Binder substitutions against a carboxypeptidase regulatory-like domain-containing protein

The target is a carboxypeptidase regulatory-like domain-containing protein from Pseudomonadota.

Target sequence: MTAGRRSLACGLAVIIGGLSTPALAHEPILKCVLLDPATVRCRGGYAEGETAQGERLEVIDHADRRLMAGKLGKDGTLTFVRPKGPYYVLFDVGPGHQAIVEHDEISLPRASDRARWVRK

Starting minibinder: DRRAVRRFVEALLRGRPPPRTRRMAEVGLQEFRRHLEELIRSGGPHREFVRENLPLIMEIAREELFA

Predicted starting complex, target first:
Amino acid sequence: MTAGRRSLACGLAVIIGGLSTPALAHEPILKCVLLDPATVRCRGGYAEGETAQGERLEVIDHADRRLMAGKLGKDGTLTFVRPKGPYYVLFDVGPGHQAIVEHDEISLPRASDRARWVRK
Amino acid sequence: DRRAVRRFVEALLRGRPPPRTRRMAEVGLQEFRRHLEELIRSGGPHREFVRENLPLIMEIAREELFA
Repeated sequence: MTAGRRSLACGLAVIIGGLSTPALAHEPILKCVLLDPATVRCRGGYAEGETAQGERLEVIDHADRRLMAGKLGKDGTLTFVRPKGPYYVLFDVGPGHQAIVEHDEISLPRASDRARWVRK
Repeated sequence: DRRAVRRFVEALLRGRPPPRTRRMAEVGLQEFRRHLEELIRSGGPHREFVRENLPLIMEIAREELFA
């Protein structure tokens, strides 16, 4: 219980981000491309390069309904069928720490980046 | 007071890249509220402060995310 003073409630910088870690070391990163006109692949990670394997992504329509959810694989990616209507992909790891990619940001990878997205 | 709440919000948002679109800001704010409501419900750290100040917390978070 607090001492009735709020002068340094700011001790929260220590705490909550889902894993009780400082935000910058654990800031989520999300990038998505089209593998073809019907197939989306997203890669999730963290700013420090830590693996996001096993973390959950959600695909959500613009009415905020979850269309699907899945877990990032060993390569940090999740592949899914491109929704017909507007959507976004959400990688959420705590309050204030989300990475979001809108559907209209998702396009074919640049030729220079294609190899990084196509599995062998 | 408002300064203490602002410091709290800024600590939670530290390191977050600015949203590239209005929808990113909207979703960010929506998820921010959801996490705080869960904190209140589950009895997490700073529960009392969050419960007492949630409207102001959300006001300031909106200012930061839509800036």

All structures and outcomes here are computational predictions, and none has been checked by experiment.

The binder bearing Gly15Asn/Val27Gln is predicted to engage the target less tightly than its parent, the starting design. One substitution stiffens a loop, and the other puts a polar amide in place of a hydrophobic side chain on helix 2. Neither design docks reliably, so contacts cannot explain the loss, and the parent stays.

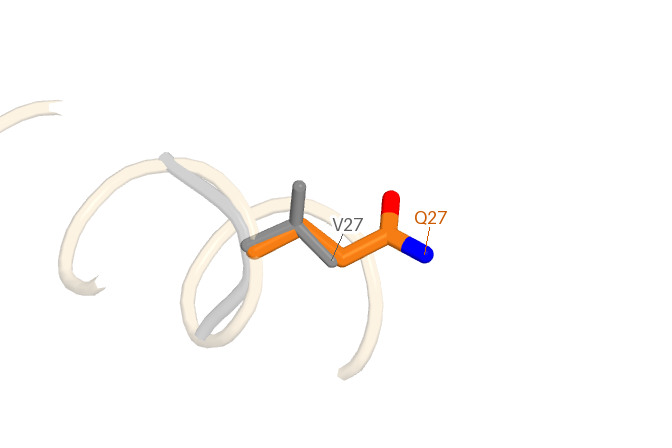
Val27Gln, with the old binder laid onto the new pose and the old side chain gray, the new one orange; target residues, blue in other close-ups, are too distant to draw. Here and below, any dashes link polar atoms that lie close in one sampled model; some don't hold up in repeat predictions, and the text doesn't count them.

Glu31Arg/His46Asn is likely a large improvement. The binder now settles into a defined pose, where Arg31 on helix 2 forms salt bridges with target Glu58 and Asp92 and lies against target Leu90 and Gln98. The old glutamate would presumably be repelled by this acidic patch on the target's strands. Binder Asn46, in a loop, only grazes target Ile16, which makes the charge reversal the more plausible cause, though the two are not tested apart. This variant becomes the parent.

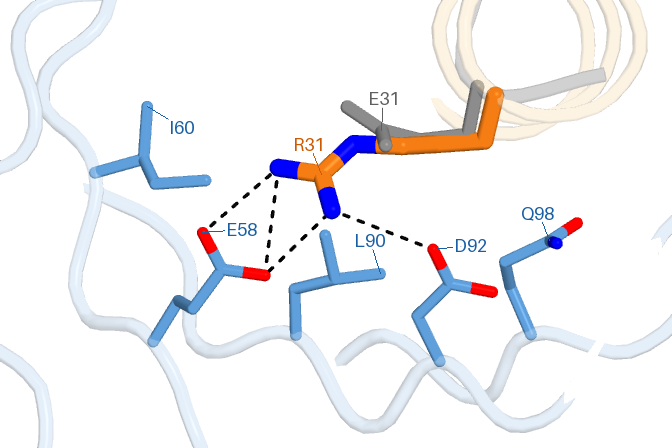
Glu31Arg with target Glu58, Ile60, Leu90, Asp92 and Gln98.

Next is Arg31His/Phe32Thr, and the resulting binder is predicted to be about as tight as the parent. His31 gives up the salt bridges but keeps target Leu90 and Gln98 and hydrogen bonds to target Tyr88. Thr32 still meets target Pro95, and adds hydrogen bonds to the target's Gln98 and Gly96 backbone. The pose shifts, and these new polar contacts may offset the lost ones. The parent is kept.

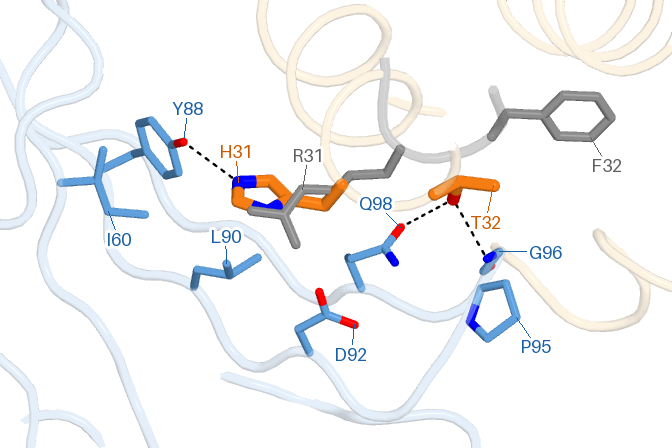
Arg31His/Phe32Thr with target Tyr88, Leu90, Asp92, Pro95, Gly96 and Gln98.

Computationally, the binder carrying Arg16Tyr/Pro45Phe binds much less favorably than the parent. Binder Arg16 reaches from its loop to hydrogen bond with the backbone of target Gly96, whereas the tyrosine lies across target Gly96, His97 and Gln98. The binder shifts and its Pro17 leaves target Glu27. Position 45 has no stable contact either way. The ring at 16 may crowd the interface, or losing the proline may loosen the other loop.

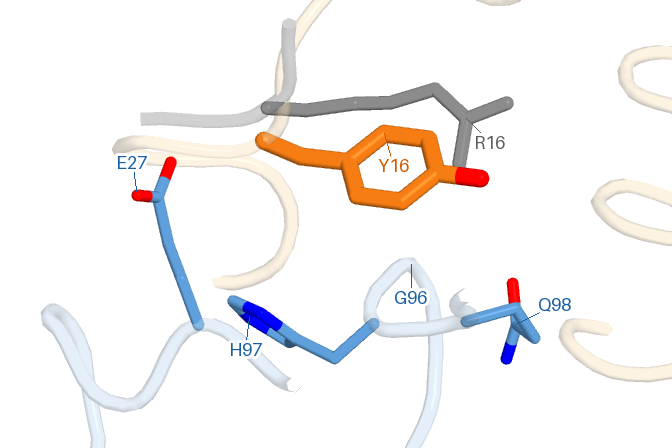
Arg16Tyr with target Glu27, Gly96, His97 and Gln98.

Once Ala11Tyr/Arg16Leu is introduced, the predicted interaction weakens. Tyr11 on helix 1 gains contact with target Gly17 and Gly18, and Leu16 trades the arginine's hydrogen bond for packing against target Glu27, Gly96 and His97. The pose shifts, however, and binder Leu12 loses its backbone hydrogen bond to target His97. The added packing seems to come at the expense of backbone alignment.

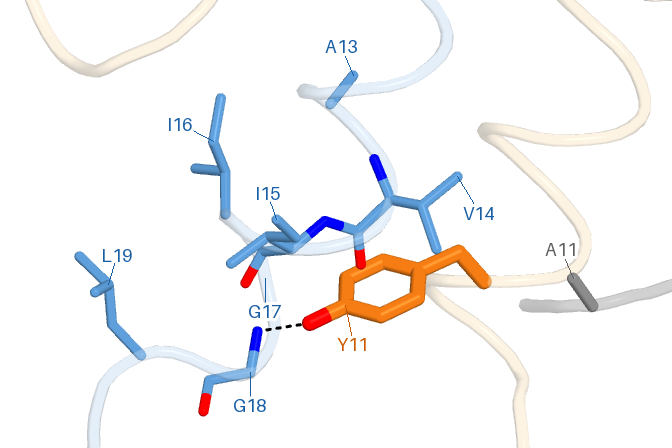
Ala11Tyr beside the target stretch from Ala13 to Leu19.

The binder bearing Gly15Asn/Arg31Ser is expected to hold the target far less tightly than the parent does. Ser31 hydrogen bonds to target Asp92 and Gln98 but loses the salt bridges and the contact with target Leu90, and a new bridge from binder Arg34 to Asp92 does not rescue the variant. Asn15 loses the glycine's faint contact with target Glu27. Serine may be too short, although Gly15Asn has now appeared in two weaker variants and could share the blame.

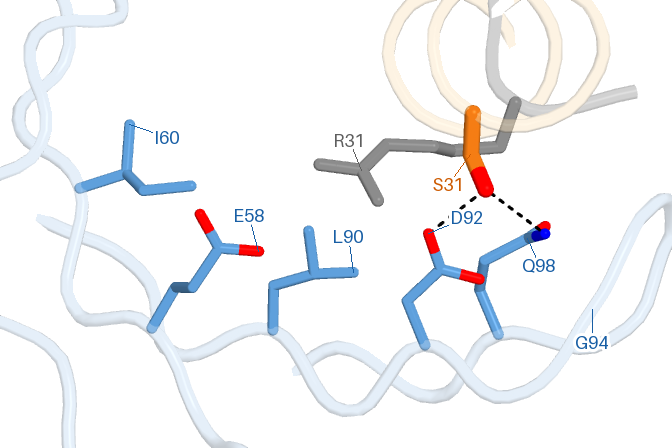
Arg31Ser with target Glu58, Leu90, Asp92 and Gln98.

Pro17Tyr/Met24Thr is likely a major setback. In the parent, the loop residue Pro17 rests against target Glu27, and Met24 on helix 2 covers target Ile100; the variant cannot be placed reliably. Threonine is shorter, more polar and a poorer helix former than methionine, and removing proline frees the loop, so either could be responsible.

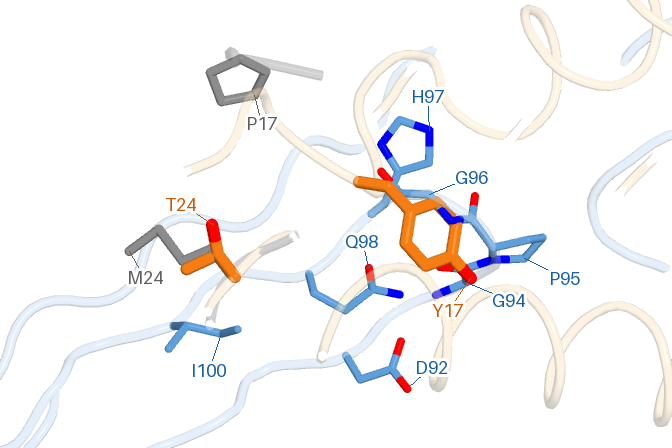
Pro17Tyr/Met24Thr laid onto the parent's pose, with target Asp92, Gly94 to Gln98, and Ile100.

Arg20Ile/Arg31Met gives a binder modelled to be about as tight as the parent. Ile20 drops a loop salt bridge to target Glu105, and Met31 drops those to target Glu58 and Asp92 while still lying against target Leu90, Asp92 and Gln98. In the shifted pose, binder Arg16 pairs with target Glu27, which may compensate. A long neutral side chain can evidently serve at 31 in this setting, but the parent stays.

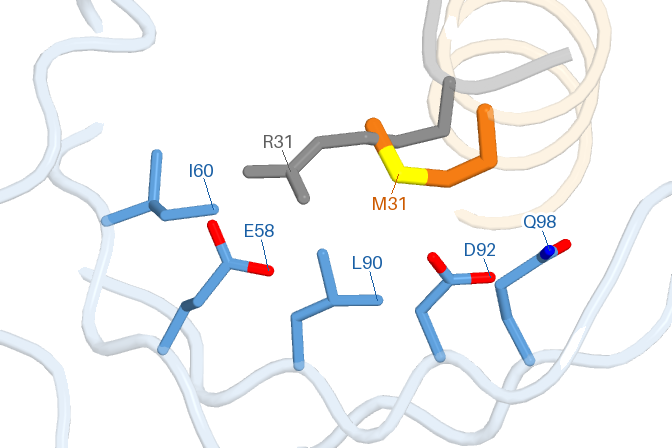
Arg31Met with target Glu58, Ile60, Leu90, Asp92 and Gln98.

In the calculation, the binder carrying Gly15Leu/Arg16Lys binds less favorably than the parent. Lys16 forms a salt bridge with target Glu27 in place of the hydrogen bond to target Gly96, Leu15 finds no lasting partner, and the pose shifts. Every variant that replaces Gly15 has fared worse, hinting that this loop needs glycine's backbone freedom, though that residue never changes alone.

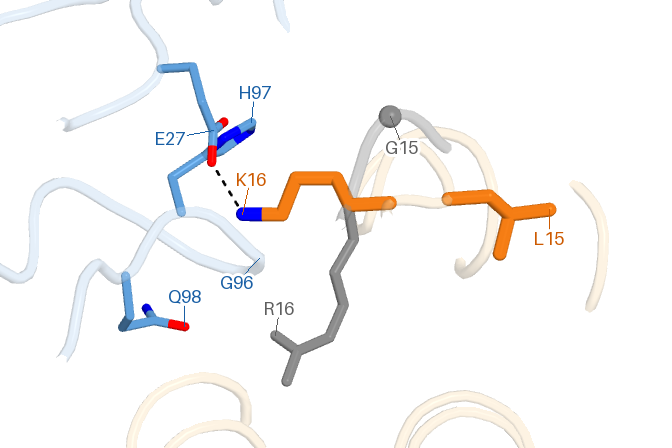
Gly15Leu/Arg16Lys with target Glu27, Gly96, His97 and Gln98.

With Arg31Glu/His35Ile in place, the computed interaction weakens sharply. The parent's His35, a helical turn beyond Arg31, hydrogen bonds to target Asp92 and sits against target Gly94 and Pro95, so both polar partners of Asp92 go at once. The binder docks differently, with Ile35 on target Leu12 and Glu31 close to target Glu27, where like charges probably repel.

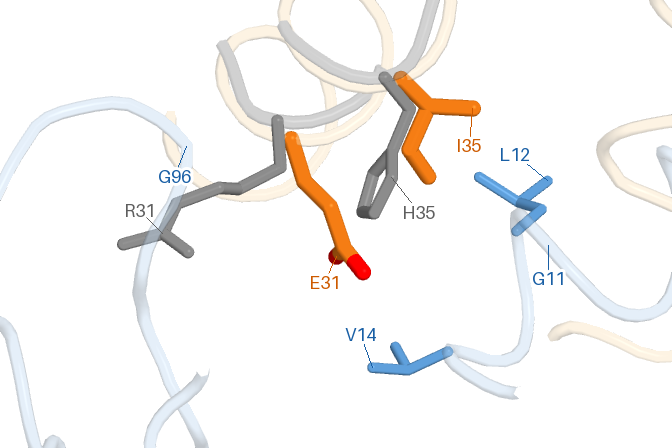
Arg31Glu/His35Ile, the old binder laid onto the new pose, with target Gly11, Leu12, Val14 and Gly96.

The binder bearing Arg23Lys/Arg31Met is predicted to engage the target much less tightly than the parent. Arg23 on helix 2 hydrogen bonds to target His62, lies against that ring and target Tyr88, and pairs with target Glu102. Lys23 keeps only Tyr88 and turns to target Asp64, while binder Val27 slips off target Leu90. Met31 packs as it did when tolerated alongside Arg20Ile, so suspicion falls on position 23, where charge alone seems not to replace the flat, hydrogen-bonding guanidinium group.

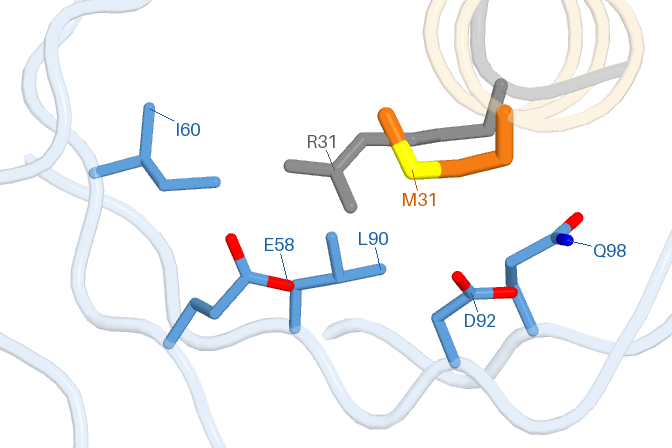
Arg31Met among target Glu58, Ile60, Leu90, Asp92 and Gln98.

Arg31Gln/His35Ile is likely a wash. The binder again adopts a different pose, with Gln31 against target Leu12 and Gly96 and hydrogen bonded to the backbone of target Gln98, and Ile35 on target Ile16. This variant differs from Arg31Glu/His35Ile only by an amide in place of a carboxylate, which argues that negative charge at 31 is costly. The parent is retained.

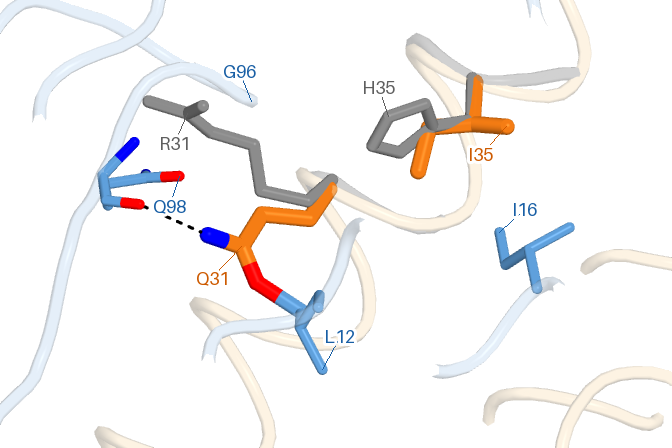
Arg31Gln/His35Ile, the old binder laid onto the new pose, with target Leu12, Ile16, Gly96 and Gln98.

Arg23Glu/Arg31Phe comes next, and the result is predicted to be a far looser binder than the parent. No dependable pose emerges. Both arginines had paired with target carboxylates, and in the parent's pose Glu23 would face target Glu102 while Phe31 would bring a rigid nonpolar ring up to target Asp92. Either mismatch could unseat helix 2.

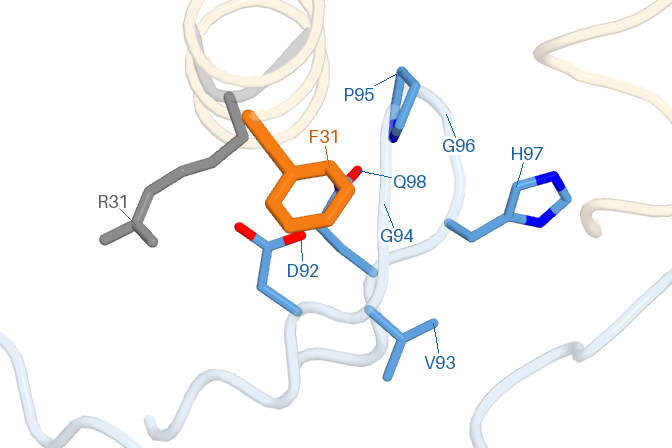
Arg31Phe laid onto the parent's pose, with target residues Asp92 to Gln98.

Computationally, the binder carrying Arg23His/His35Phe compares very unfavorably with the parent. Its placement is also uncertain, so only the old contacts offer clues. His23 is probably too short and too weakly charged to pair with target Glu102, and Phe35 cannot hydrogen bond to target Asp92. Since a variant lacking His35 has held level while all those lacking Arg23 fall steeply, position 23 is the stronger suspect.

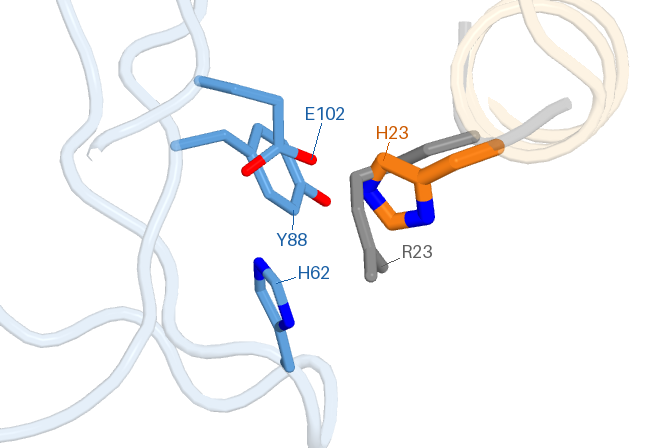
Arg23His laid onto the parent's pose, with target His62, Tyr88 and Glu102.

Once Arg16Ala/Asn46His is introduced, the predicted interaction strengthens. Ala16 loses the backbone hydrogen bond and merely brushes target Glu27, Gly96 and His97, and binder Arg20 releases target Glu105. His46, the starting residue restored, packs against Leu12 in the target's helix, where asparagine only grazed Ile16. A small residue at 16 may let that loop sit more comfortably, consistent with the poorer tyrosine, leucine and lysine variants, but the histidine could equally account for the gain. Both substitutions are carried forward in the new parent.

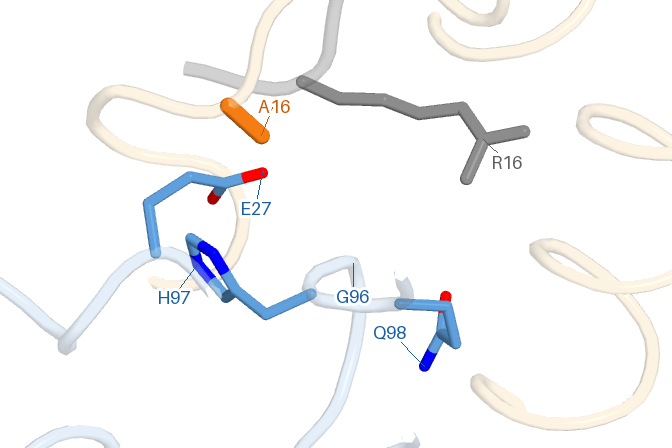
Arg16Ala with target Glu27, Gly96, His97 and Gln98.

The binder bearing Arg31Glu/Phe49Ser is expected to engage the target far less tightly than this new parent. Glu31 still touches target Leu90, but it loses the salt bridges and sets its carboxylate beside target Asp92. The pose shifts, and binder Arg34 pairs with Asp92 instead. Repulsion again fits the result, although Phe49 on helix 3, which has no stable target contact, may matter for the binder's fold.

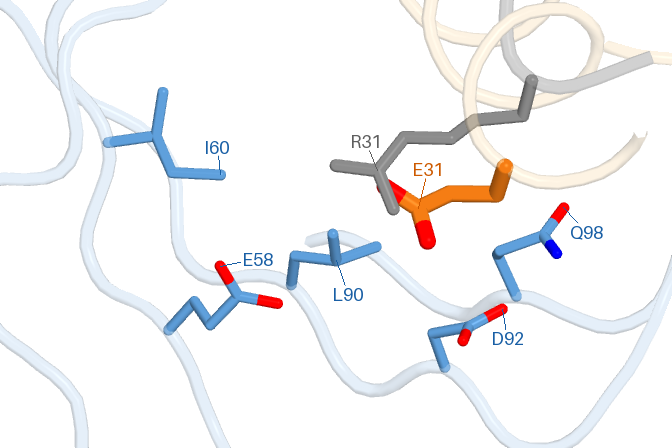
Arg31Glu with target Glu58, Ile60, Leu90, Asp92 and Gln98.

Phe8Ile/Leu12Thr likely makes little difference. On helix 1, Ile8 takes over the phenylalanine's contact with target Leu12. Binder Thr12 loses touch with that leucine but keeps target Pro95 and the backbone hydrogen bond to target His97. Smaller side chains seem acceptable here while those contacts survive, and the parent stays.

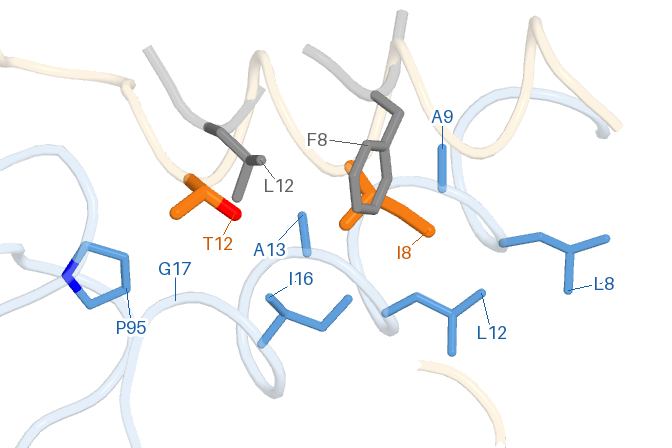
Phe8Ile/Leu12Thr with target Leu8, Leu12, Ile16 and Pro95.

Leu13Ser/Phe32Glu yields a binder modelled as much looser than the parent. Binder Leu13 and Phe32 had covered target Gly96 and Pro95, respectively, and the variant has no well-defined pose. Threonine was tolerated at 32 alongside Arg31His, so the ring itself may be dispensable. A charge against this target loop, or the loss of the leucine's hydrophobic bulk, is the likelier problem.

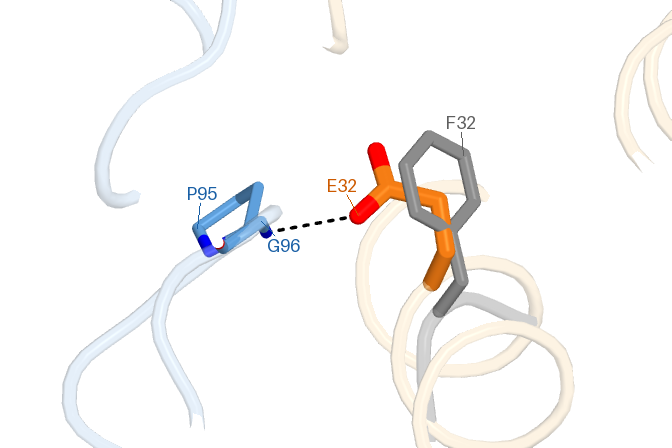
Phe32Glu laid onto the parent's pose, with target Pro95 and Gly96.

The best design overall is the Arg16Ala/Asn46His variant. It differs from the start only by Arg16Ala/Glu31Arg and is predicted to bind far better, with a confidently modelled interface.

Final sequence: DRRAVRRFVEALLRGAPPPRTRRMAEVGLQRFRRHLEELIRSGGPHREFVRENLPLIMEIAREELFA

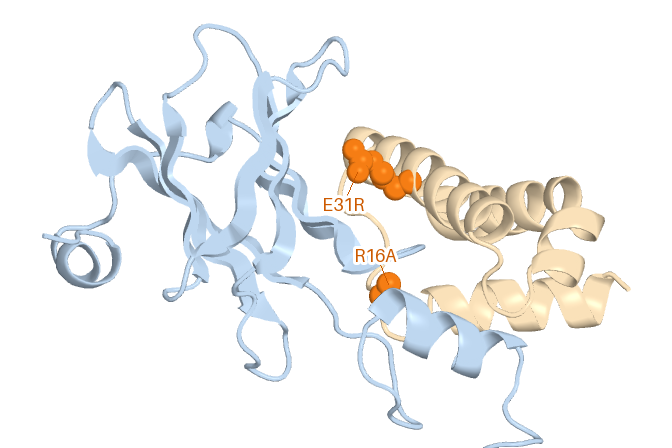
The final complex, with the target pale blue, the binder pale orange and the side chains that differ from the start as orange spheres.

The predictions favor a binder whose helix 2 lies across the target's strands, with arginines flanking a hydrophobic center. Binder Arg23 meets target His62, Tyr88 and Glu102, and no variant replacing it holds up, even with lysine. Binder Arg31 pairs with target Glu58 and Asp92, though histidine, methionine and glutamine each hold level in certain combinations. Between them, binder Met24 and Val27 cover the patch formed by target Tyr88, Leu90 and Ile100. Binder Leu12, Leu13, Phe32 and His35 surround the target segment from Asp92 to His97 with packing and hydrogen bonds, while binder Phe8, Leu39, Pro45 and His46 rest against Leu12 and Ile15 of the target's helix.

The predictions also favor keeping the binder's Gly15 and Pro17, with a small residue between them and histidine at 46. They disfavor an acidic residue at 31 most clearly, and probably also acids at 23 and 32 and small polar residues at 13 and 24. Because the substitutions come in pairs, most of these single-position preferences remain inferences.